The target is the ACT-like domain of mitochondrial threonine dehydratase from Saccharomyces cerevisiae: VFMLVTLPDVPGAFKKMQKIIHPRSVTEFSYRYNEHRHESSSEVPKAYIYTSFSVVDREKEIKQVMQQLNALGFEAVDISD

The starting binder is an antibody Fv: VH: EVQLVQSGAEVKKPGSSVKVSCKASGGTSKRDKASWVRQAPGQGLEWMGVIIPIVGAADYAQKFQGRVTITADESTSTAYMELSSLRSEDTAVYYCARIVILEETFLYAYWGQGTLVTVSS VL: NFMLTQPHSVSESPGKTVTISCTRSSGSIEDDDVQWYQQRPGSAPTTVIYRDDKRPSGVPDRFSGSIDSSSNSASLTISGLKTEDEADYYCQSIDKDRGIHVFGGGTKLTVL

Predicted complex (target, then binder):
Amino acid sequence: VFMLVTLPDVPGAFKKMQKIIHPRSVTEFSYRYNEHRHESSSEVPKAYIYTSFSVVDREKEIKQVMQQLNALGFEAVDISD
Amino acid sequence: EVQLVQSGAEVKKPGSSVKVSCKASGGTSKRDKASWVRQAPGQGLEWMGVIIPIVGAADYAQKFQGRVTITADESTSTAYMELSSLRSEDTAVYYCARIVILEETFLYAYWGQGTLVTVSS
Amino acid sequence: NFMLTQPHSVSESPGKTVTISCTRSSGSIEDDDVQWYQQRPGSAPTTVIYRDDKRPSGVPDRFSGSIDSSSNSASLTISGLKTEDEADYYCQSIDKDRGIHVFGGGTKLTVL
């Protein structure tokens, strides 16, 4: 499963995302920081994370991971082919 | 195979803007990024910026911050690069490239043919 | 962010071996994967090495890549040089923490 996760670029956010994915095997991982999206805004800059992980029950586990990420205010897009 | 076709060569005056298009065809993926890289005559490759088309997030090289805008239209599989306040040193071939994930690496796997932009008075 | 430094030019005779270096200015060369691109005159770049030492399909096995942590550099080695290898070669990496893409300055390979 490949996901693109949008999270606030604040201390601990990335670790919270990792805790939701754990203990699944992560096969690919990327972190992005985009400082210019919110230069003069009161909003926190966002980071865009490419991540992939192994699942046993694809439909159930994708739904669970996305729900847990959304509960933290993180956006997730399934980018699996 | 993915193919990238760019818009044609342009001649521009200093102070103007240029917008170059890059249309992708073939087996593209939602995971792909689009990047713009330029090459002045006799010079090396210079990264300008990158976009994640499915979310519209772009990052730019510091040198071009404030002058470059990279956008994507997923419905037409087309990426765009706009460079404003053109100067003579912006004369270059502008390449688009499609970045794929291969074996846990982001790779500039497909390149457009290049677009010559000449800035002269 | 970091820079990638390459020699401006190298030359060698057909049949011989050449090595092109790519030195990273800050952080470890091991932190981010290194790619190598070949550019013939008038053409767009094409990939010859990705992920430090992998060859795409169709690239001859006389092209090889390596990493040297002690000199903080990557190398492209071309053995059995042919006249068609005459081209510009660029190393490239991504600063994954900042989303910044970095190309080396390029090396002109002349095959005499």

The site spans target strands and adjoining loops. Initially, VH covers the hydrophobic and aromatic target residues F2, L4, Y48, Y50 and I79, while VH R31 forms a salt bridge with target D81.

Binder residues are marked VH or VL, and unmarked residues belong to the target. Numbering is sequential along each chain. All structures and binding outcomes here are computed, not measured. Each variant is made from, and compared with, the incumbent, the best design so far.

## Variant 1

VH T to S at position 28, VH E to R at position 104 and VL G to S at position 99 leave predicted binding about the same. VH R104 keeps the glutamate's contact with E28 but loses T27, while VL S99 gains a hydrogen bond to the Y33 backbone. Removing a negative charge beside E28 brings no net benefit in this combination.

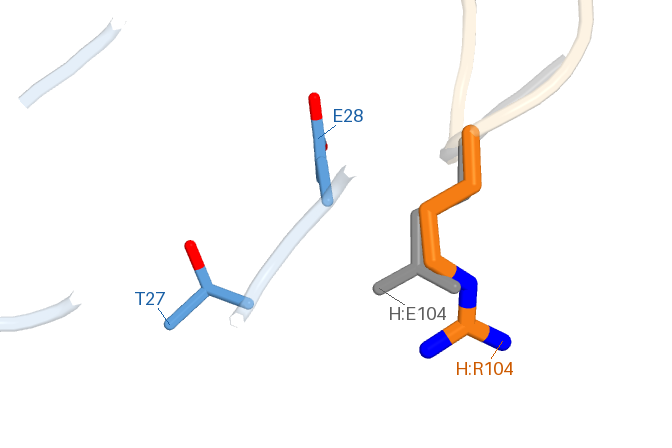
VH E to R at position 104, with the old side chain gray, the new orange, and target T27 and E28 blue. Dashes in these pictures mark polar contacts in a single prediction; only those that persist from model to model count as bonds in the text.

## Variant 2

With VH K to L at position 33 and VH E to R at position 104, predicted binding is essentially unchanged. Leucine removes a positive charge near R32 and touches Y31 instead of Y50, while VH R104 trades E28 for F29. The binder shifts, and losses at S30 and H36 may offset any gain.

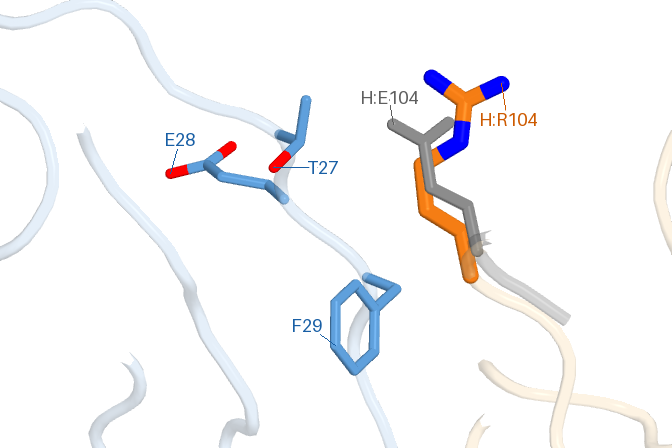
VH E to R at position 104, beside target T27, E28 and F29.

## Variant 3

Combining VH K to E at position 33, VH D to Q at position 59 and VL H to W at position 101 gives similar predicted binding. VH E33 turns the like-charge pairing with R32 into a salt bridge, and VH Q59 bonds to the Y33 backbone. However, hydrogen bonds to D78 and D81 disappear, perhaps cancelling the benefit.

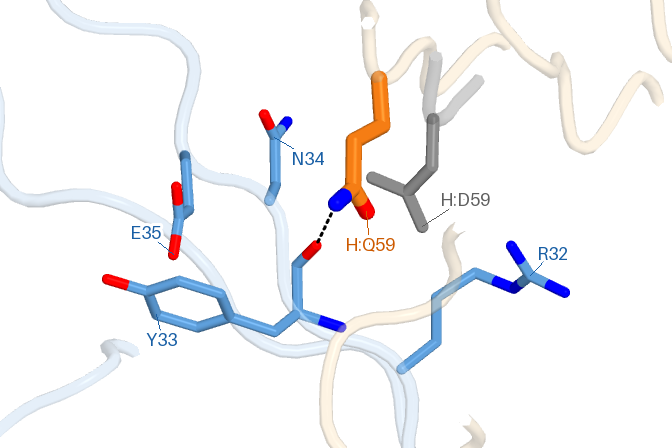
VH D to Q at position 59, with target R32 through E35.

## Variant 4

VH G to E at position 56 and VL I to Y at position 94 yield a variant predicted to bind far more weakly. Neither original residue makes much target contact, and no reliable pose emerges to explain the loss.

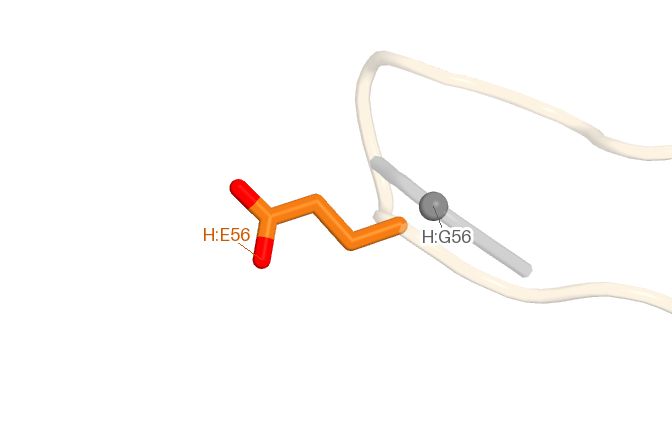
VH G to E at position 56, with the old binder overlaid on the new pose.

## Variant 5

After VH A to N at position 58, VH E to Q at position 104 and VH F to D at position 106, the Fv is predicted to bind more weakly. VH F106 rests against S30 and Y50, whereas aspartate only grazes S30. Losing the ring plausibly outweighs new hydrogen bonds from VH N58 to R32 and VH Q104 to T27.

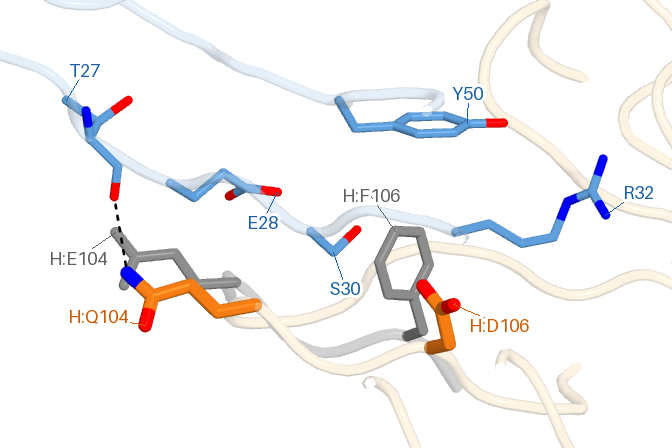
VH E to Q at position 104 and F to D at position 106, with target T27, E28, S30 and Y50.

## Variant 6

This variant carries VH K to F at position 33, VH G to K at position 56 and VH A to P at position 57, and is predicted to bind more weakly. Previously VH K33 touches Y50 and VH A57 touches Y48; the new pose is too uncertain to interpret.

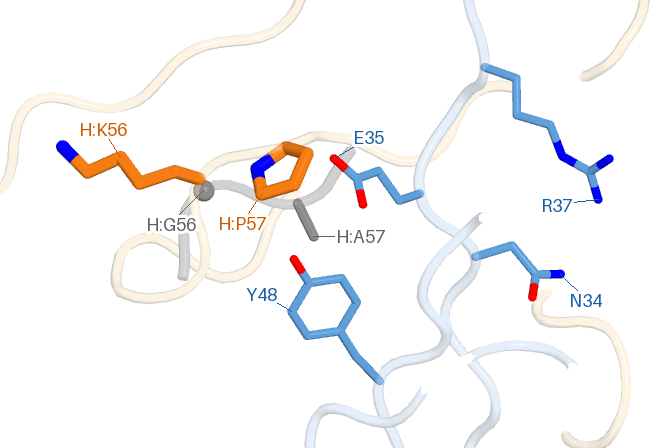
VH G to K at position 56 and A to P at position 57, near target N34, E35, R37 and Y48.

## Variant 7

Pairing VH A to P at position 57 with VL K to R at position 96 makes predicted binding far weaker. Again there is no dependable pose. Proline restricts the backbone and may distort the loop beside Y48, but it is never tested alone.

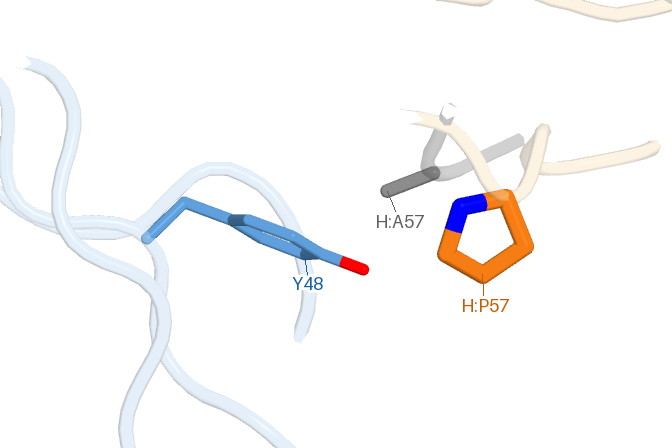
VH A to P at position 57 near target Y48, with the old binder overlaid on the new pose.

## Variant 8

With VH P to L at position 53, VH I to V at position 101 and VH E to R at position 104, the Fv is predicted to bind more tightly and becomes the incumbent. VH V101 retains F2 and exchanges E28 and Y50 for F29. VH R104 also moves from E28 to F29, while VH L53 makes no steady contact. Covering the F29 ring may help, although the arginine brought no net gain in variants 1 and 2.

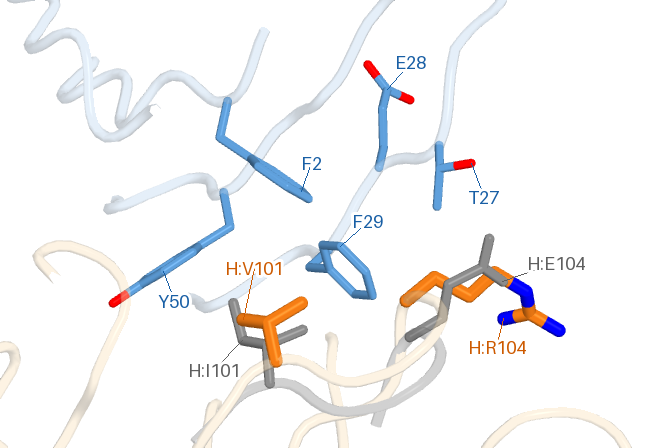
VH I to V at position 101 and E to R at position 104, with target F2, T27, E28, F29 and Y50.

## Variant 9

VH K to W at position 33 and VL H to L at position 101 sharply weaken predicted binding. The lysine lies against Y50, and the histidine has no steady partner. Tryptophan may be too bulky here, but the modelled complex is too uncertain to tell.

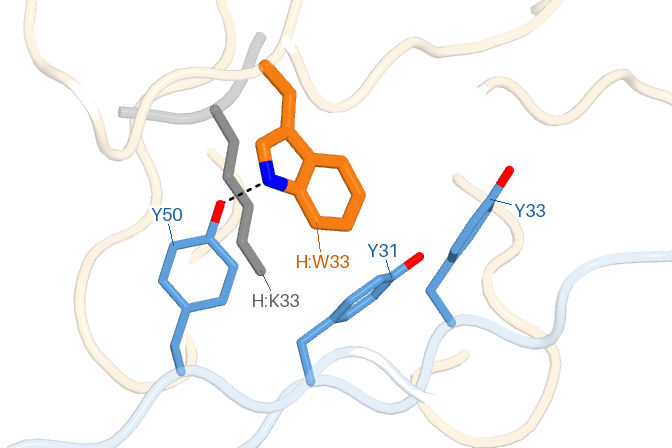
VH K to W at position 33, among target Y31, Y33 and Y50.

## Variant 10

The substitutions are VH A to Y at position 58, VH T to I at position 105 and VL K to E at position 96. The result is predicted to bind much more weakly. The original residues at most brush the target, and no trustworthy pose reveals a cause.

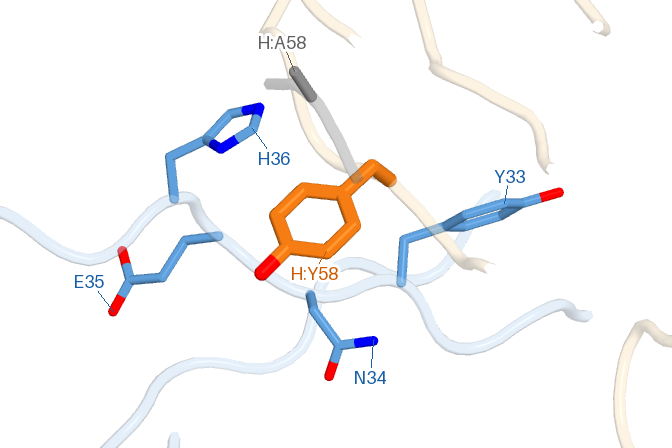
VH A to Y at position 58, with target Y33 through H36.

## Variant 11

VH K to L at position 33, VH A to M at position 34 and VL E to G at position 30 produce an Fv predicted to bind far more tightly. All three are carried forward. Where lysine touches only Y50, leucine meets both Y33 and Y50, suggesting that these rings suit an aliphatic partner. Neither VH M34 nor VL G30 steadily contacts the target, but hydrogen bonds form elsewhere to Y31 and Y33. Leucine gave no net gain in variant 2, so its context probably matters.

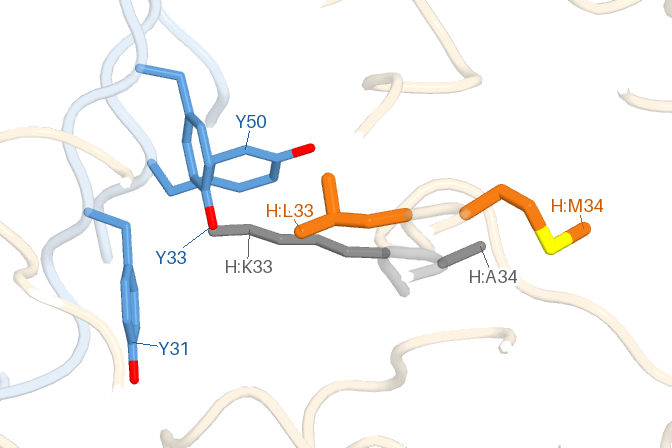
VH K to L at position 33 and A to M at position 34, with target Y31, Y33 and Y50.

## Variant 12

Given VH V to W at position 50 and VL K to Y at position 96, the Fv is predicted to bind far more weakly. VL Y96 adds contact with F29, but VH W50 touches Y31 instead of Y33, and VH L33 loses both its tyrosines. The larger rings may disrupt that cluster.

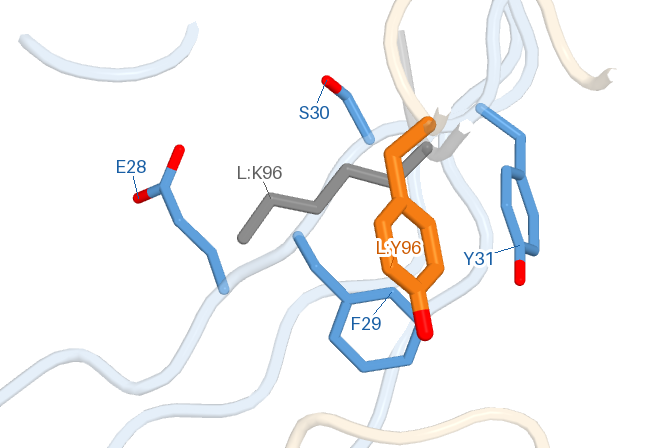
VL K to Y at position 96, beside target E28 through Y31.

## Variant 13

VH K to F at position 30 accompanies VL G to W at position 99 and VL H to L at position 101, and predicted affinity falls steeply. The original residues hydrogen-bond to D78, R32 and Y33, respectively. Hydrophobic replacements may sacrifice those bonds, though no reliable pose confirms it.

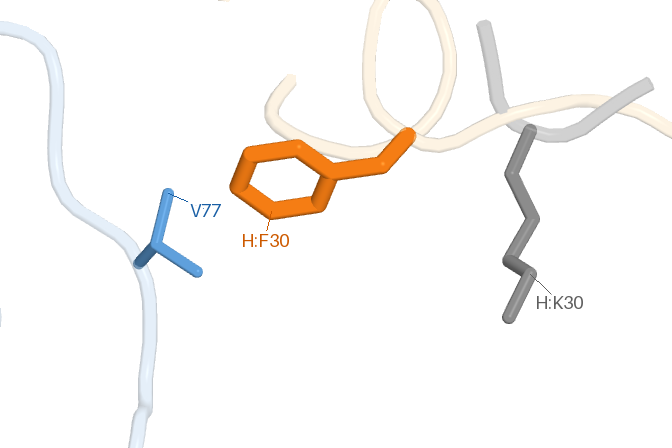
VH K to F at position 30 near target V77, with the old binder overlaid on the new pose.

## Variant 14

A variant with VH V to I at position 101 and VL K to M at position 96 is predicted to bind much more weakly. Both keep their old partners, with isoleucine adding F2 and Y50 and methionine adding S30. Yet VH S29 and VH R31 lose contacts at I79 and D81, suggesting that local gains come at a cost elsewhere.

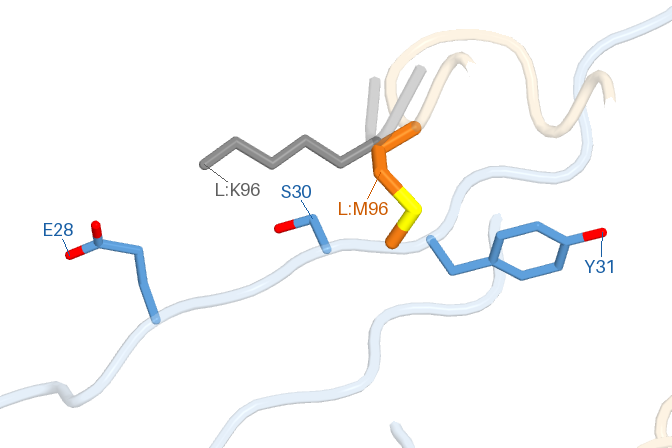
VL K to M at position 96, with target E28, S30 and Y31.

## Variant 15

VH S to N at position 29, VH V to I at position 101 and VL H to Y at position 101 weaken predicted binding. VL Y101 preserves the interactions with Y33, while VH I101 trades F29 for F2 and Y50. A likelier cost lies at D81, which loses its hydrogen bond from VH position 29 and its salt bridge with VH R31.

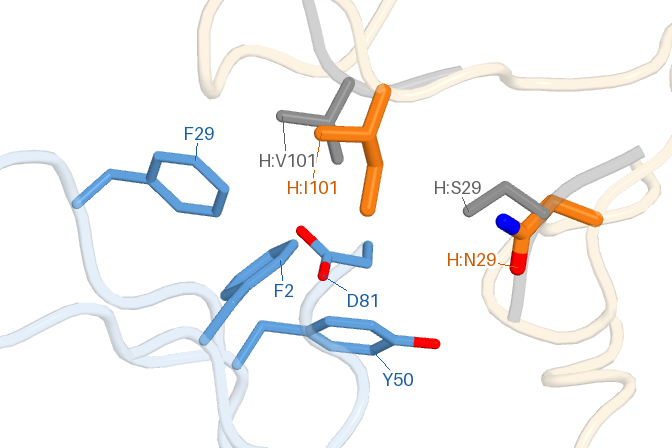
VH V to I at position 101 and S to N at position 29, with target F2, F29, Y50 and D81.

## Variant 16

VH L to V at position 107 and VL D to S at position 95 give a variant predicted to bind more tightly, and it becomes the incumbent. Neither position has steady target contact before or after. Their neighbours gain, however: VH F106 reaches Y33, and VL K96 bonds to the E28 backbone. The effect is probably indirect, through loop shape.

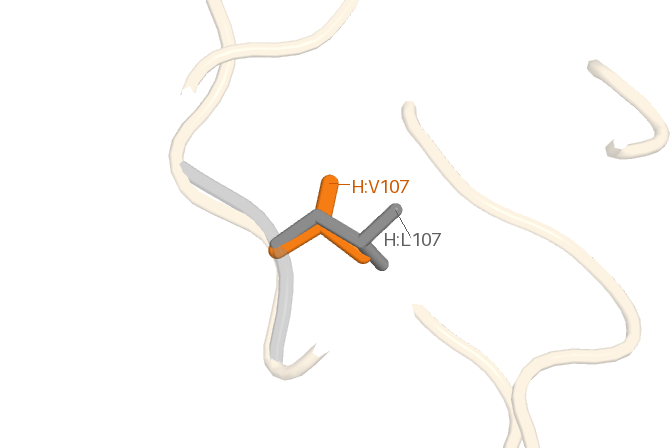
VH L to V at position 107, with no target residue close enough to show.

## Variant 17

With VH K to T at position 30, VH D to Y at position 59 and VL G to T at position 99, the Fv is predicted to bind far more weakly. VH Y59 broadens its contacts around N34, but VH T30 scarcely reaches I79 and VL T99 loses glycine's backbone bond to R32. The binder shifts and sheds contacts with D81, which may compound these losses.

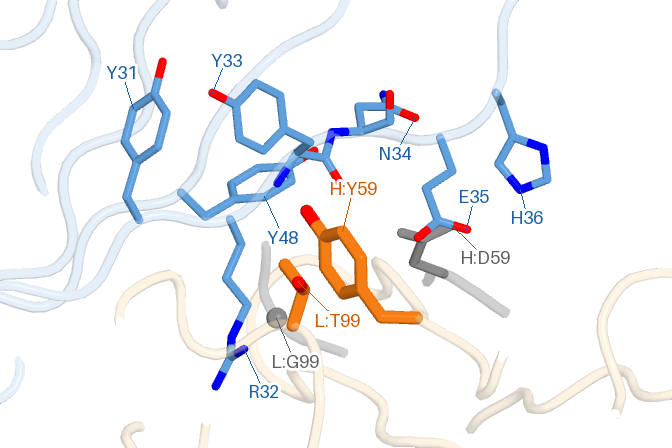
VH D to Y at position 59 and VL G to T at position 99, with target Y31 through H36 and Y48.

## Variant 18

VH A to L at position 57 and VH R to Y at position 104 greatly reduce predicted affinity. Leucine retains E35 and Y48, and tyrosine adds F2 and S52 to the arginine's partners. The cost may lie elsewhere: VH I52 leaves Y48, and VH A58 loses its backbone bond to H36.

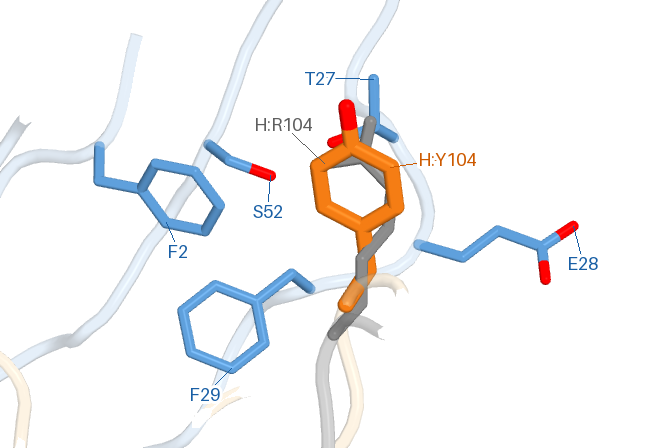
VH R to Y at position 104, with target F2, T27, E28, F29 and S52.

## What the predictions favor

The overall best is variant 16, which inherits the substitutions of variants 8 and 11 and is predicted to bind far more tightly than the start: VH: EVQLVQSGAEVKKPGSSVKVSCKASGGTSKRDLMSWVRQAPGQGLEWMGVIILIVGAADYAQKFQGRVTITADESTSTAYMELSSLRSEDTAVYYCARIVVLERTFVYAYWGQGTLVTVSS VL: NFMLTQPHSVSESPGKTVTISCTRSSGSIGDDDVQWYQQRPGSAPTTVIYRDDKRPSGVPDRFSGSIDSSSNSASLTISGLKTEDEADYYCQSISKDRGIHVFGGGTKLTVL

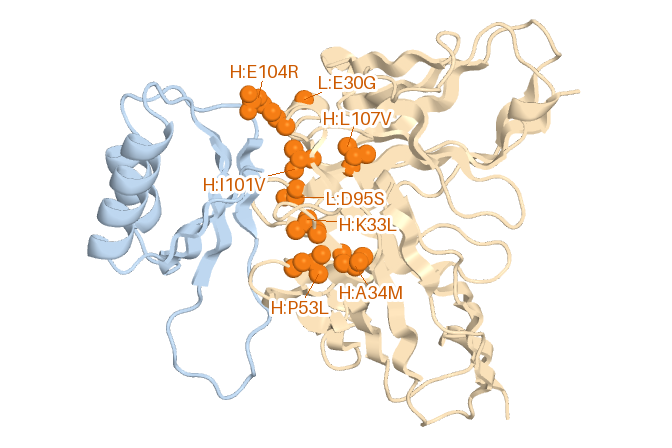
The final complex, with the target pale blue, the binder pale orange and side chains that differ from the start as orange spheres.

The predictions favor modest aliphatic side chains against the target's rings: VH L33, VH V50 and VH I52 around Y33, and VH V101 on F29, alongside the long side chain of VH R104. They also favor keeping aromatic VH F106, which spans F29, Y31, Y33 and Y50.

Around this core, the favored design holds D81 with the hydroxyl of VH S29 and the positive charge of VH R31; every variant that loses the packing of VH R31 against D81 is predicted to bind more weakly. VL R51 pairs with E28, VL H101 hydrogen-bonds to Y33, and VL K96 and VL G99 bond backbone to backbone with R32.

The predictions discourage aromatics at VH positions 33 and 50, proline at VH position 57, and replacing VH G56 or VL K96. Because substitutions always come in groups, these individual preferences remain inferences. Throughout, added contacts are a poor guide unless the existing anchors survive.